# Mutations in an antibody Fv modelled against a carrier domain

A lysine near the end of the last helix was the only basic residue in the site studied here, just ahead of a glycine-rich tail. The target was a carrier domain-containing protein from Gammaproteobacteria, and the binder was an antibody Fv. All structures and effects on binding came from a structure prediction model and are presumably sensible estimates, but none was measured.

Target sequence: MVTSIEQTLLDMLRKHINDGRMLAVDTDFVSGLGLESIQVMEFIMEVEEQFDIAIDLDTLSNVRSVDGLAAVVAKATGGVS

Starting Fv: VH: QVQLQQPGAELVKPGASVKLSCKASGYTFTDADMHWVKQRPGRGLEWIGRIDPSDGETAYNEKFKSKATLTVDKPSSTAYMALSSLTSADSAVYYCARVDRYDNPGFDYWGQGTTLTVSS VL: QAVVTQESALTTSPGETVTLTCRSSTGAVTDGRGGNWVQEKPDHLFTGLIGGTSNRVPGVPARFSGSLIGDKAALTITGGQTEDEAIYFCALRYKNRVVFGGGTKLTVL

Backbone model:
């Protein structure tokens, strides 16, 4: 079951990619979706702005997919979004 | 059924400390953050802070950083808030409220509150 | 410091639609900042209504809806009931902090 944070991130990612493909929460941004590192960074910056959070570099290095990013967002917000 | 059980009342003297409890049931304790809220008559709600039971990580309202300490006991599914150096300004009703990280991103369930009276 | 502002009191009648608002002193309320709504009934009975901007807590009647209207979060009660007489708080998140509004006392006559 997709969480509400995961759904928001999927919607944002879909708009960011803007090519109509079906997205899953566990698809690796780079190896699965073929995104460049700069595209992933831009998406994460968009997420930081949307949720008013700052993701530190150590945490960022381990984020590979929407479900992983959703966990980071949930942690940073205390689930209050 | 999600429940957050709090003692109804605590009576303490100025200068003392108190540890308020919030026993959770009906969900996986580590899946949600526990928030603490202060209510005084006519002063609305003040957010005190939150704790993630999975790793003990906390965040506090700056106003309460030197007053409140949040902890959890995972085996008993109980969250605690210790209040130190009590004064009459600490007399209030204190609530625990949960926020589920995975499904319902609001303050969906609340304890009934503990009325703390600080009196000589 | 961020201030969250709500109407202090509103009056409605059974069957009418009423909208409560929640304003941030720091700018527009967005989906990522909240719009969380909580109901307080007599004897300190608190229940969650809305999480995020529009996510209704399971079991909350469908007449309660959350949204963004302009730069504010809003709680709309469509076809209000006498049991909806209560105090309604909104909560907004700023970084790792949460700020509650002052609460709106809703009277249903």
């Amino acid at each position: 079951m997709v969480t509400s944070i995961e759904q928001t991130l999927l919607d944002m990612l879909r708009k960011h990619i803007n090519d109509g493909r079906m997205l899953a929460v566990d698809t690796d941004f780079v190896s699965g979706l073929g995104l460049e590192s700069i595209q992933v960074m831009e998406f994460i910056m968009e997420v930081e702005e949307q949720f008013d959070i700052a993701i530190d570099l150590d945490t960022l290095s381990n984020v590979r997919s929407v479900d992983g990013l959703a966990a980071v967002v949930a942690k940073a917000t205390g689930g209050v979004s | 059924q999600v429940q957050l059980q709090q003692p109804g009342a605590e009576l303490v003297k100025p200068g003392a400390s108190v540890k308020l409890s919030c026993k959770a049931s009906g969900y996986t304790f580590t899946d949600a953050d526990m928030h603490w809220v202060k209510q005084r008559p006519g002063r609305g709600l003040e957010w005190i802070g939150r704790i993630d039971p999975s790793d003990g990580e906390t965040a506090y309202n700056e106003k309460f950083k030197s007053k409140a300490t949040l902890t959890v006991d995972k085996p008993s599914s109980t969250a605690y808030m210790a209040l130190s150096s009590l004064t009459s300004a600490d007399s209030a009703v204190y609530y625990c409220a949960r926020v589920d990280r995975y499904d319902n991103p609001g303050f969906d369930y609340w304890g009934q509150g503990t009325t703390l009276t600080v009196s000589s | 410091q961020a201030v969250v502002t709500q109407e202090s009191a509103l009056t409605t009648s059974p069957g009418e639609t009423v909208t409560l608002t929640c304003r941030s002193s720091t700018g527009a309320v967005t989906d990522g900042r909240g719009g969380n709504w909580v109901q307080e009934k007599p004897d300190h009975l608190f229940t969650g209504l809305i999480g995020g901007t529009s996510n209704r807590v399971p079991g909350v009647p469908a007449r309660f809806s959350g949204s963004l209207i302009g730069d504010k979060a809003a709680l709309t009660i469509t076809g209000g009931q006498t049991e909806d007489e209560a105090i309604y708080f909104c909560a907004l998140r700023y970084k790792n902090r949460v700020v509650f509004g002052g609460g709106t006392k809703l009277t249903v006559l």

H: and L: mark the binder's heavy and light chains, each numbered sequentially, and unprefixed residues belong to the target. Each mutant was made from and compared with the incumbent, the best design up to that point.

## 1. L:p.Arg93Ile

L:Arg93, in CDR-L3, hydrogen-bonded to the backbones of Phe51, Asp52 and Val80 and lay against Thr77 and Val80. Isoleucine was predicted to be deleterious, and no reliable pose emerged. Its short hydrocarbon side chain presumably could not replace arginine's reach or hydrogen bonding.

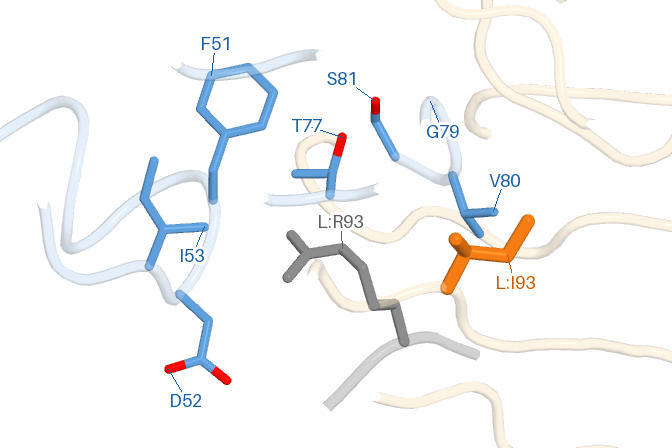
L:p.Arg93Ile overlaid on the earlier pose near Phe51, Asp52 and Val80, with the old side chain gray, the new one orange and target residues blue. In every panel, a dashed line is a polar contact in that particular model; the text goes by what most predictions agree on, which may be fewer bonds.

## 2. H:p.Glu57Asp + L:p.Asp31Leu + L:p.Gly32Gln

H:Glu57, in CDR-H2, rested against Lys75 and formed a salt bridge with it. In CDR-L1, L:Asp31 and L:Gly32 grazed Gln50 and Ser81, and the glycine also brushed Phe51. The combination was predicted to be deleterious. Without a dependable pose, the shortened acid and the altered loop could not be judged separately.

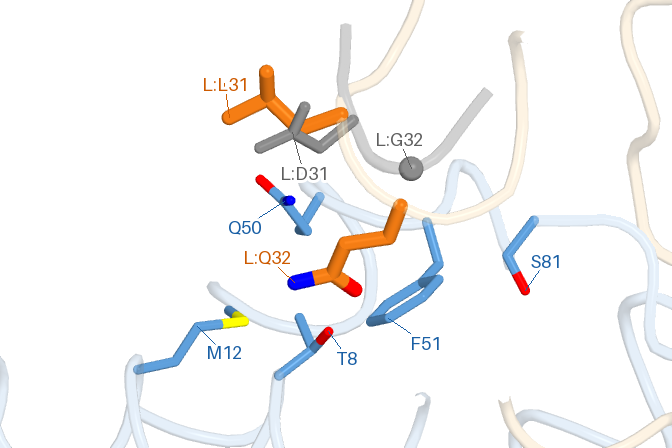
L:p.Asp31Leu + L:p.Gly32Gln overlaid on the earlier pose near Gln50, Phe51 and Ser81.

## 3. H:p.Val99Leu

H:Val99, in CDR-H3, packed against Gly79 and Val80 in the tail. The prediction for leucine was deleterious, with the complex left uncertain. A longer side chain may have fitted poorly so close to the target backbone.

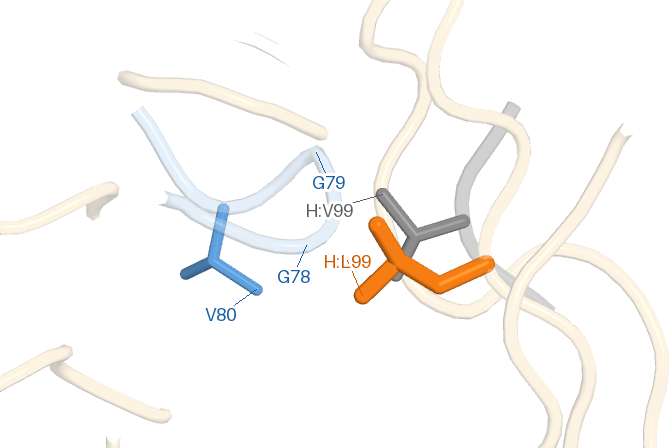
H:p.Val99Leu beside Gly78, Gly79 and Val80.

## 4. H:p.Glu57Arg

H:Glu57 shared Lys75 with two other acidic residues, H:Asp52 and H:Asp55. Reversing its charge was predicted to be deleterious. The model found no convincing arrangement, plausibly because repulsion had replaced a salt bridge.

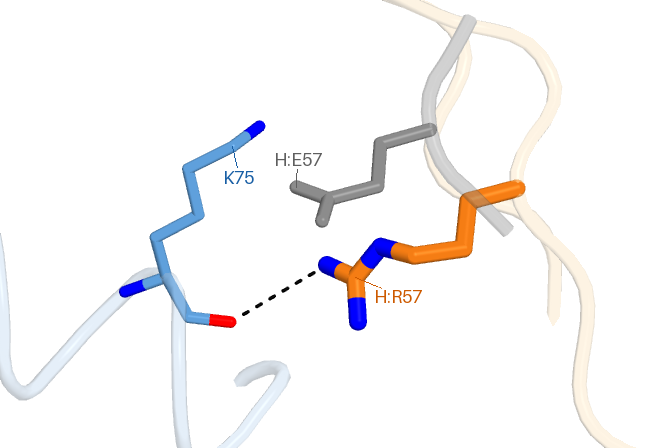
H:p.Glu57Arg beside Lys75.

## 5. L:p.Gly52Ser

L:Gly52, in CDR-L2, made only glancing contact with Ser81. Serine was predicted to be strongly beneficial, and this mutant became the incumbent. The new residue lightly touched Ser4 and Ser81, which hardly explained so large a gain. A small hydroxyl may have suited these polar neighbours, or the loop may have become less flexible.

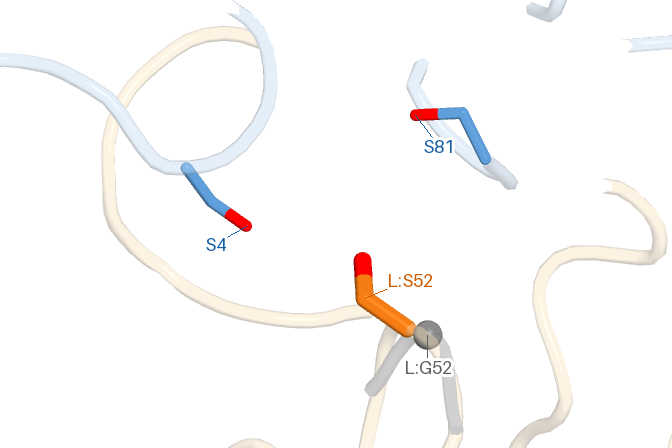
L:p.Gly52Ser with Ser4 and Ser81.

## 6. H:p.Asp103Pro

H:Asp103, in CDR-H3, skimmed Ser4. Proline was predicted to be deleterious, although it packed against Met1. The contacts did not account for this, but the rigid ring may have distorted the loop.

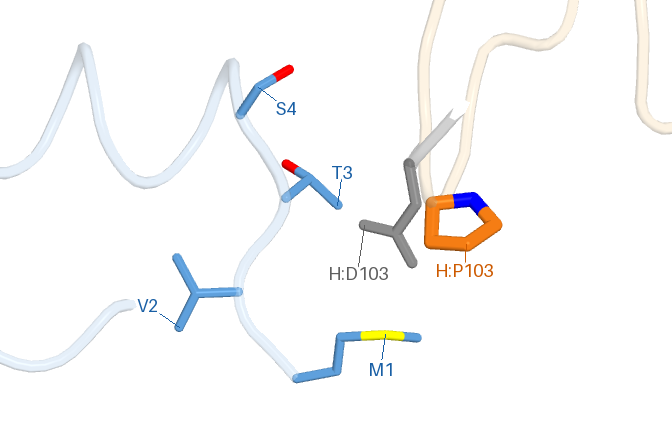
H:p.Asp103Pro near Met1, Val2, Thr3 and Ser4.

## 7. H:p.Tyr102Arg

H:Tyr102, also in CDR-H3, leaned on Thr3. The exchange was predicted to be neutral and was not kept. Arginine only brushed Thr3 and Ser4, suggesting that the aromatic contact had contributed little.

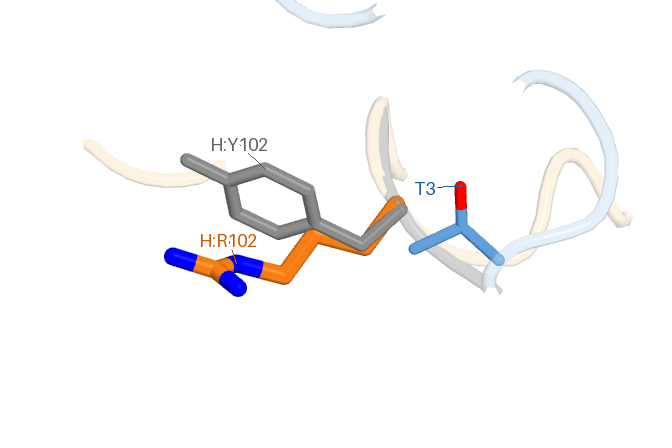
H:p.Tyr102Arg beside Thr3.

## 8. H:p.Asp52Ile + H:p.Glu57Asp + H:p.Val99Ile

H:Asp52 and H:Glu57 both paired with Lys75, while H:Val99 lay against Gly79 and Val80. Together the mutations were predicted to be severely deleterious and gave no trustworthy pose. Weaker charge pairing and crowding at the tail were both possible causes.

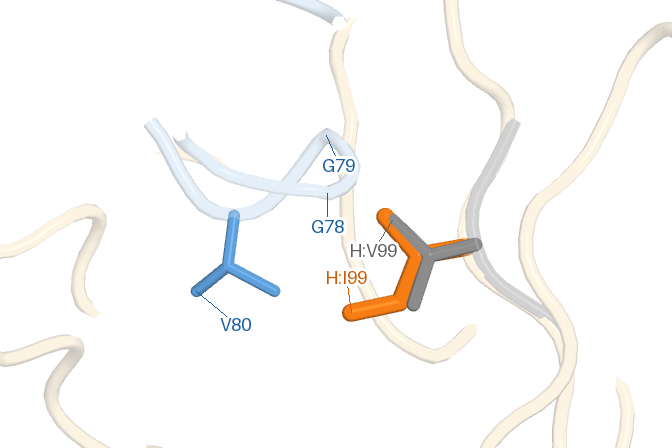
H:p.Val99Ile overlaid on the earlier pose near Gly78, Gly79 and Val80.

## 9. H:p.Asp55Glu + H:p.Asp103Trp + L:p.Arg93Thr

H:Asp55 formed a salt bridge with Lys75, H:Asp103 grazed Ser4, and L:Arg93 linked the Phe51–Asp52 backbone to the tail. A strongly deleterious effect was predicted, and the binding mode was unresolved. Losing the arginine was a plausible cause, given mutant 1, but the other mutations could also have contributed.

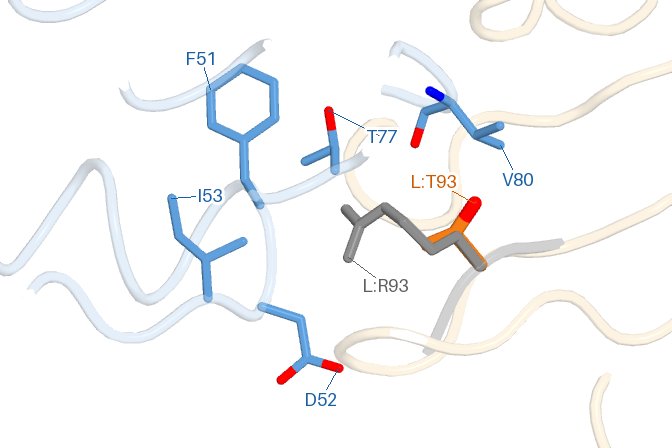
L:p.Arg93Thr overlaid on the earlier pose near Phe51, Asp52, Thr77 and Val80.

## 10. H:p.Arg50Gln + L:p.Gly32Ser + L:p.Lys95Arg

H:Arg50, in CDR-H2, hydrogen-bonded to the Ala76 backbone and lay against Gly78. L:Gly32 brushed Gln50, Phe51 and Ser81. L:Lys95, in CDR-L3, held Asp52 through a salt bridge and its own backbone. This set was predicted to be highly deleterious, and the model could not place the Fv with confidence. Glutamine may have been too short to reach the helix end, although that mutation was never isolated.

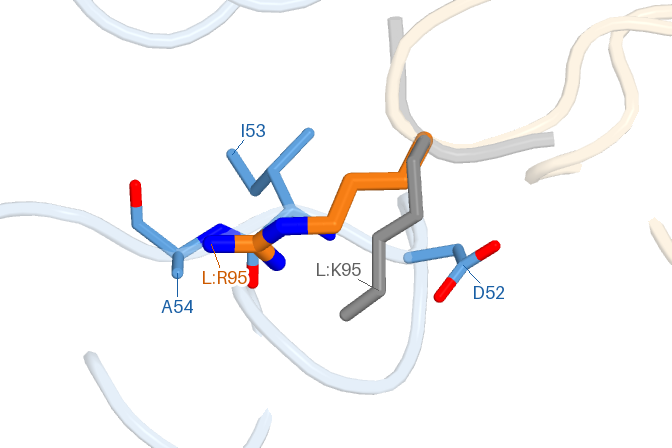
L:p.Lys95Arg overlaid on the earlier pose near Asp52, Ile53 and Ala54.

## 11. H:p.Asp33Phe

H:Asp33, in CDR-H1, packed only against Gly78. Phenylalanine was predicted to be strongly beneficial and was carried forward. It covered Ala74, Lys75, Gly78 and Gly79, while H:His35 and H:Arg50 gained hydrogen bonds to the backbones of Gly78 and Lys75, respectively. Alanine and glycine leave a shallow surface with accessible backbone, which probably suited a flat ring better than a carboxylate that prefers water.

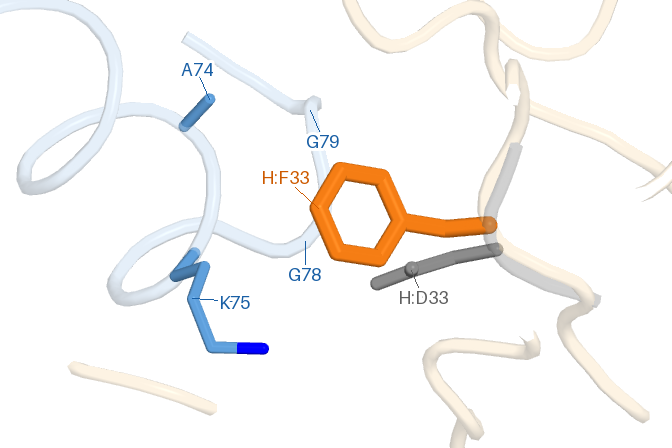
H:p.Asp33Phe with Ala74, Lys75, Gly78 and Gly79.

## 12. H:p.Tyr102Asp + L:p.Gly32Ser + L:p.Arg33Tyr

H:Tyr102 rested on Thr3, L:Gly32 skimmed Gln50 and Phe51, and L:Arg33, in CDR-L1, formed a salt bridge with Asp52. The mutations were jointly predicted to be deleterious. H:Asp102 still met Thr3 and L:Ser32 packed against Phe51, but L:Tyr33 merely grazed Val80. Hydrogen bonds from H:Asn104 to Ser81 and from the L:Lys95 backbone to Asp52 also disappeared. The thinner polar network may have outweighed the added packing.

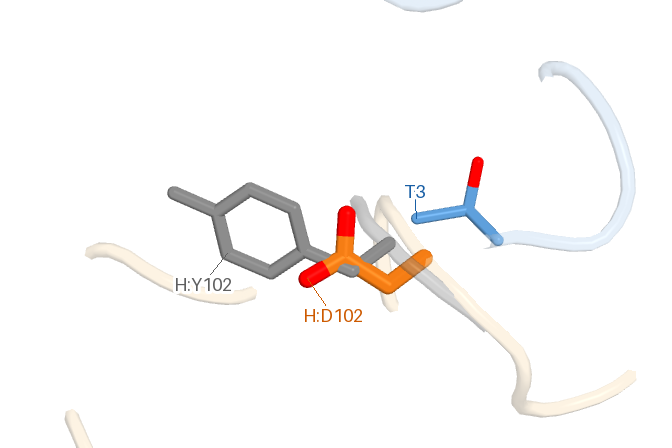
H:p.Tyr102Asp beside Thr3.

## 13. H:p.Tyr102Arg

This mutation was revisited with H:Phe33 present and H:Tyr102 still against Thr3. Again the prediction was neutral, and the incumbent stayed. Arginine kept the Thr3 contact. L:Arg33 traded its Asp52 salt bridge for hydrogen bonds to the Glu49 and Gln50 backbones, and Ser81 bonded to the L:Gly34 backbone instead of H:Asn104. These exchanges apparently balanced out.

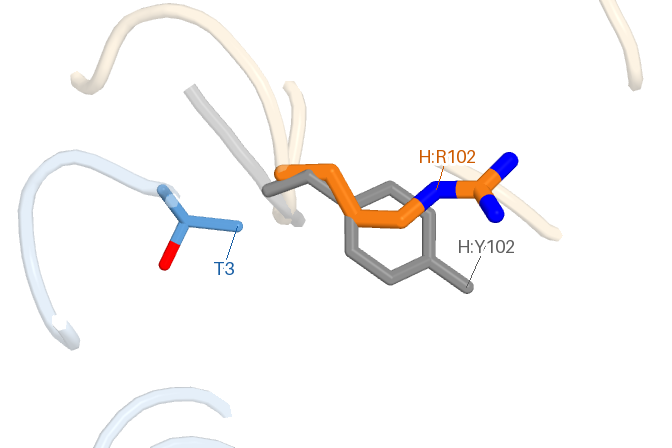
H:p.Tyr102Arg with Thr3 in the H:Phe33 background.

## 14. H:p.Asn104Ser + L:p.Asp31Thr + L:p.Asn55Trp

H:Asn104, in CDR-H3, hydrogen-bonded to Ser81 and the Gly79 backbone. L:Asp31 lightly touched Gln50 and Ser81, and L:Asn55, in CDR-L2, grazed Ser4. The three were predicted to be beneficial together, giving a new incumbent.

H:Ser104 had no stable target contact, but the L:Thr31 backbone bonded to Gln50, and L:Trp55 spread across Thr3, Ser4 and Gln7. Hydrogen bonds also formed from L:Ser52 to Ser4, L:Gly34 to Ser81 and L:Arg33 to the Glu49 backbone. The L:Arg33 salt bridge was lost, as was packing of H:Val99 on Val80 and H:Tyr102 on Thr3. Broader light-chain contact probably compensated, although no single mutation could be credited.

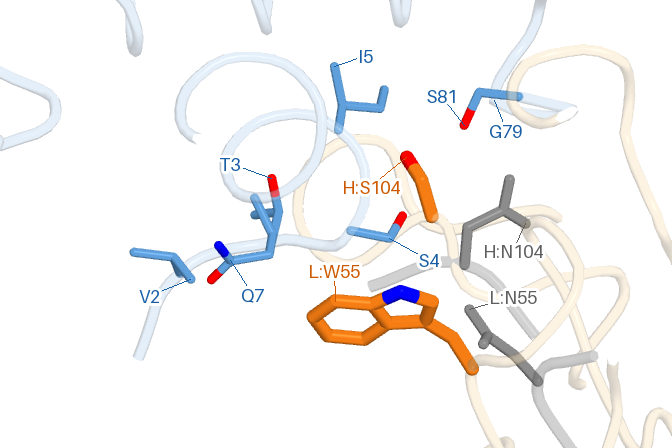
H:p.Asn104Ser + L:p.Asn55Trp near Thr3, Ser4, Gln7, Gly79 and Ser81.

## 15. L:p.Ser52Tyr

By now L:Ser52 hydrogen-bonded to both Ser4 and Ser81. Tyrosine was predicted to be severely deleterious. It packed against Thr8, Phe51 and Ser81 and bonded to Gln50, and some heavy-chain packing returned. However, the serine's bonds were gone, along with those from L:Thr31 to Gln50 and L:Arg33 to Glu49. The ring may have displaced CDR-L1 in a space better suited to a small residue.

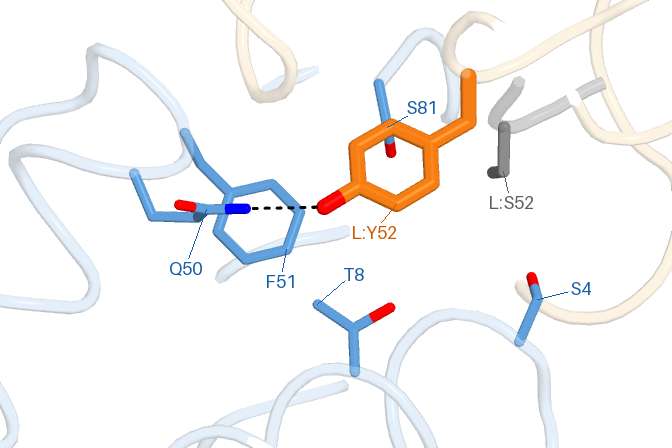
L:p.Ser52Tyr among Ser4, Thr8, Gln50, Phe51 and Ser81.

## 16. H:p.Phe33Asp

H:Phe33 covered Ala74, Lys75, Gly78 and Gly79. Restoring the original aspartate was predicted to be strongly deleterious. Contact at this position shrank to Gly78, and CDR-L1 lost backbone-mediated bonds to Glu49, Gln50 and Ser81 while a few other contacts formed. The result mirrored mutant 11 and supported a role for the ring in seating the Fv.

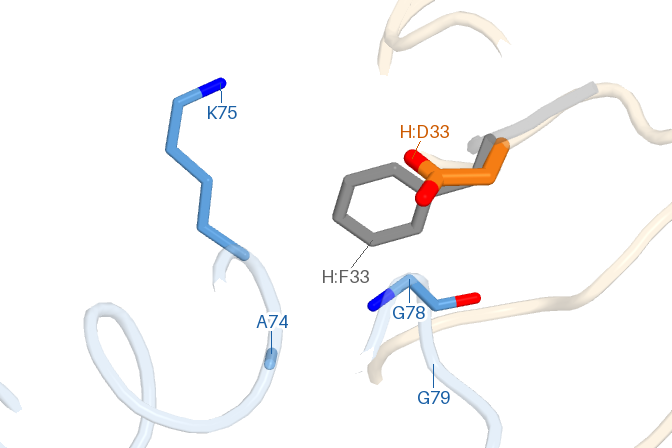
H:p.Phe33Asp with Ala74, Lys75, Gly78 and Gly79.

## 17. L:p.Lys95Glu

L:Lys95 engaged Asp52 through a salt bridge and a backbone hydrogen bond. Charge reversal was predicted to be neutral and was not adopted. Glutamate kept the backbone bond despite placing like charges close together, so side-chain charge appeared to matter little here.

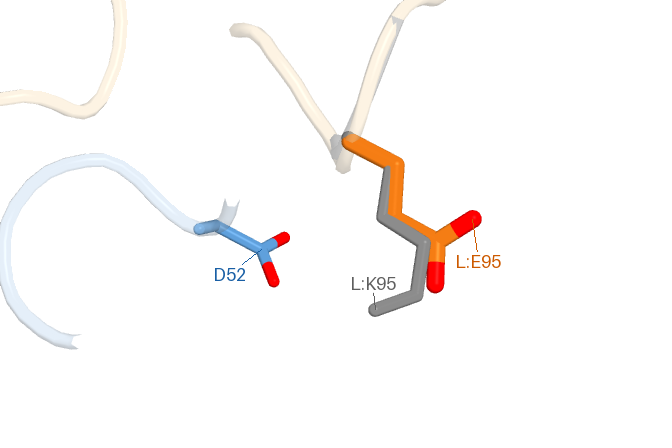
L:p.Lys95Glu beside Asp52.

## 18. L:p.Arg93Ser

L:Arg93 bonded to the Phe51 and Val80 backbones and packed against Thr77 and Val80. For serine, a deleterious effect was predicted. It kept the Val80 contacts but reached neither Phe51 nor Thr77. The L:Ser52 bond to Ser81 and the L:Lys95 salt bridge were also lost, and new CDR-L1 backbone bonds to Ser81 did not appear to compensate. As with isoleucine, the side chain was probably too short to bridge loop and tail.

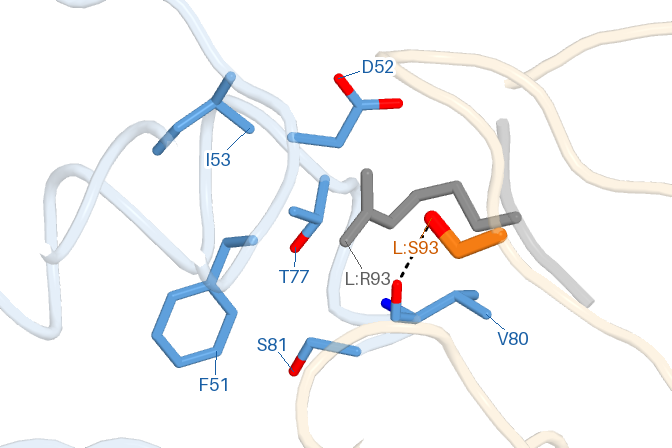
L:p.Arg93Ser near Phe51, Asp52, Thr77 and Val80.

## The final design and what the target favored

Mutant 14 was the best design overall, with a confidently modelled interface and a large predicted improvement over the start. It carried H:p.Asp33Phe + H:p.Asn104Ser + L:p.Asp31Thr + L:p.Gly52Ser + L:p.Asn55Trp.

Final Fv: VH: QVQLQQPGAELVKPGASVKLSCKASGYTFTDAFMHWVKQRPGRGLEWIGRIDPSDGETAYNEKFKSKATLTVDKPSSTAYMALSSLTSADSAVYYCARVDRYDSPGFDYWGQGTTLTVSS VL: QAVVTQESALTTSPGETVTLTCRSSTGAVTTGRGGNWVQEKPDHLFTGLIGSTSWRVPGVPARFSGSLIGDKAALTITGGQTEDEAIYFCALRYKNRVVFGGGTKLTVL

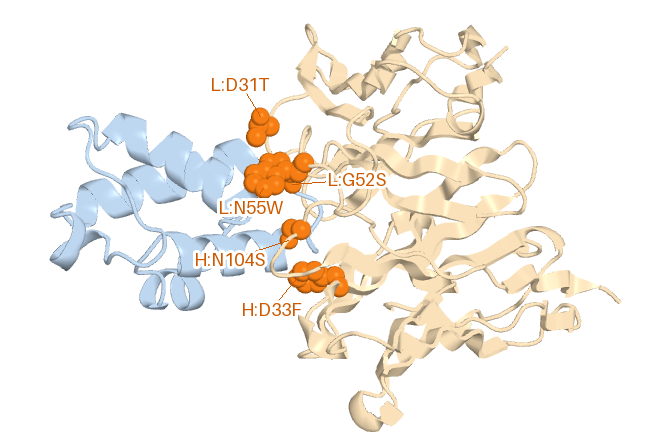
The final complex, with the target pale blue, the binder pale orange and side chains that differ from the start as orange spheres.

The predictions favored an aromatic ring at H:33 over the Ala74–Gly79 surface, a small hydroxyl at L:52 between Ser4 and Ser81, and arginine at L:93 joining the Phe51 backbone to the tail. They also favored keeping valine at H:99 and glutamate at H:57, within the acidic cluster around Lys75. H:Arg50 at the helix end and L:Trp55 on the first helix belonged to the preferred interface, but were tested only in combinations.

H:102 tolerated arginine and L:95 tolerated charge reversal, so not every contact or salt bridge carried weight. The predictions argued against aspartate at H:33, positive charge at H:57, added bulk at H:99 or L:52, proline at H:103 and short side chains at L:93.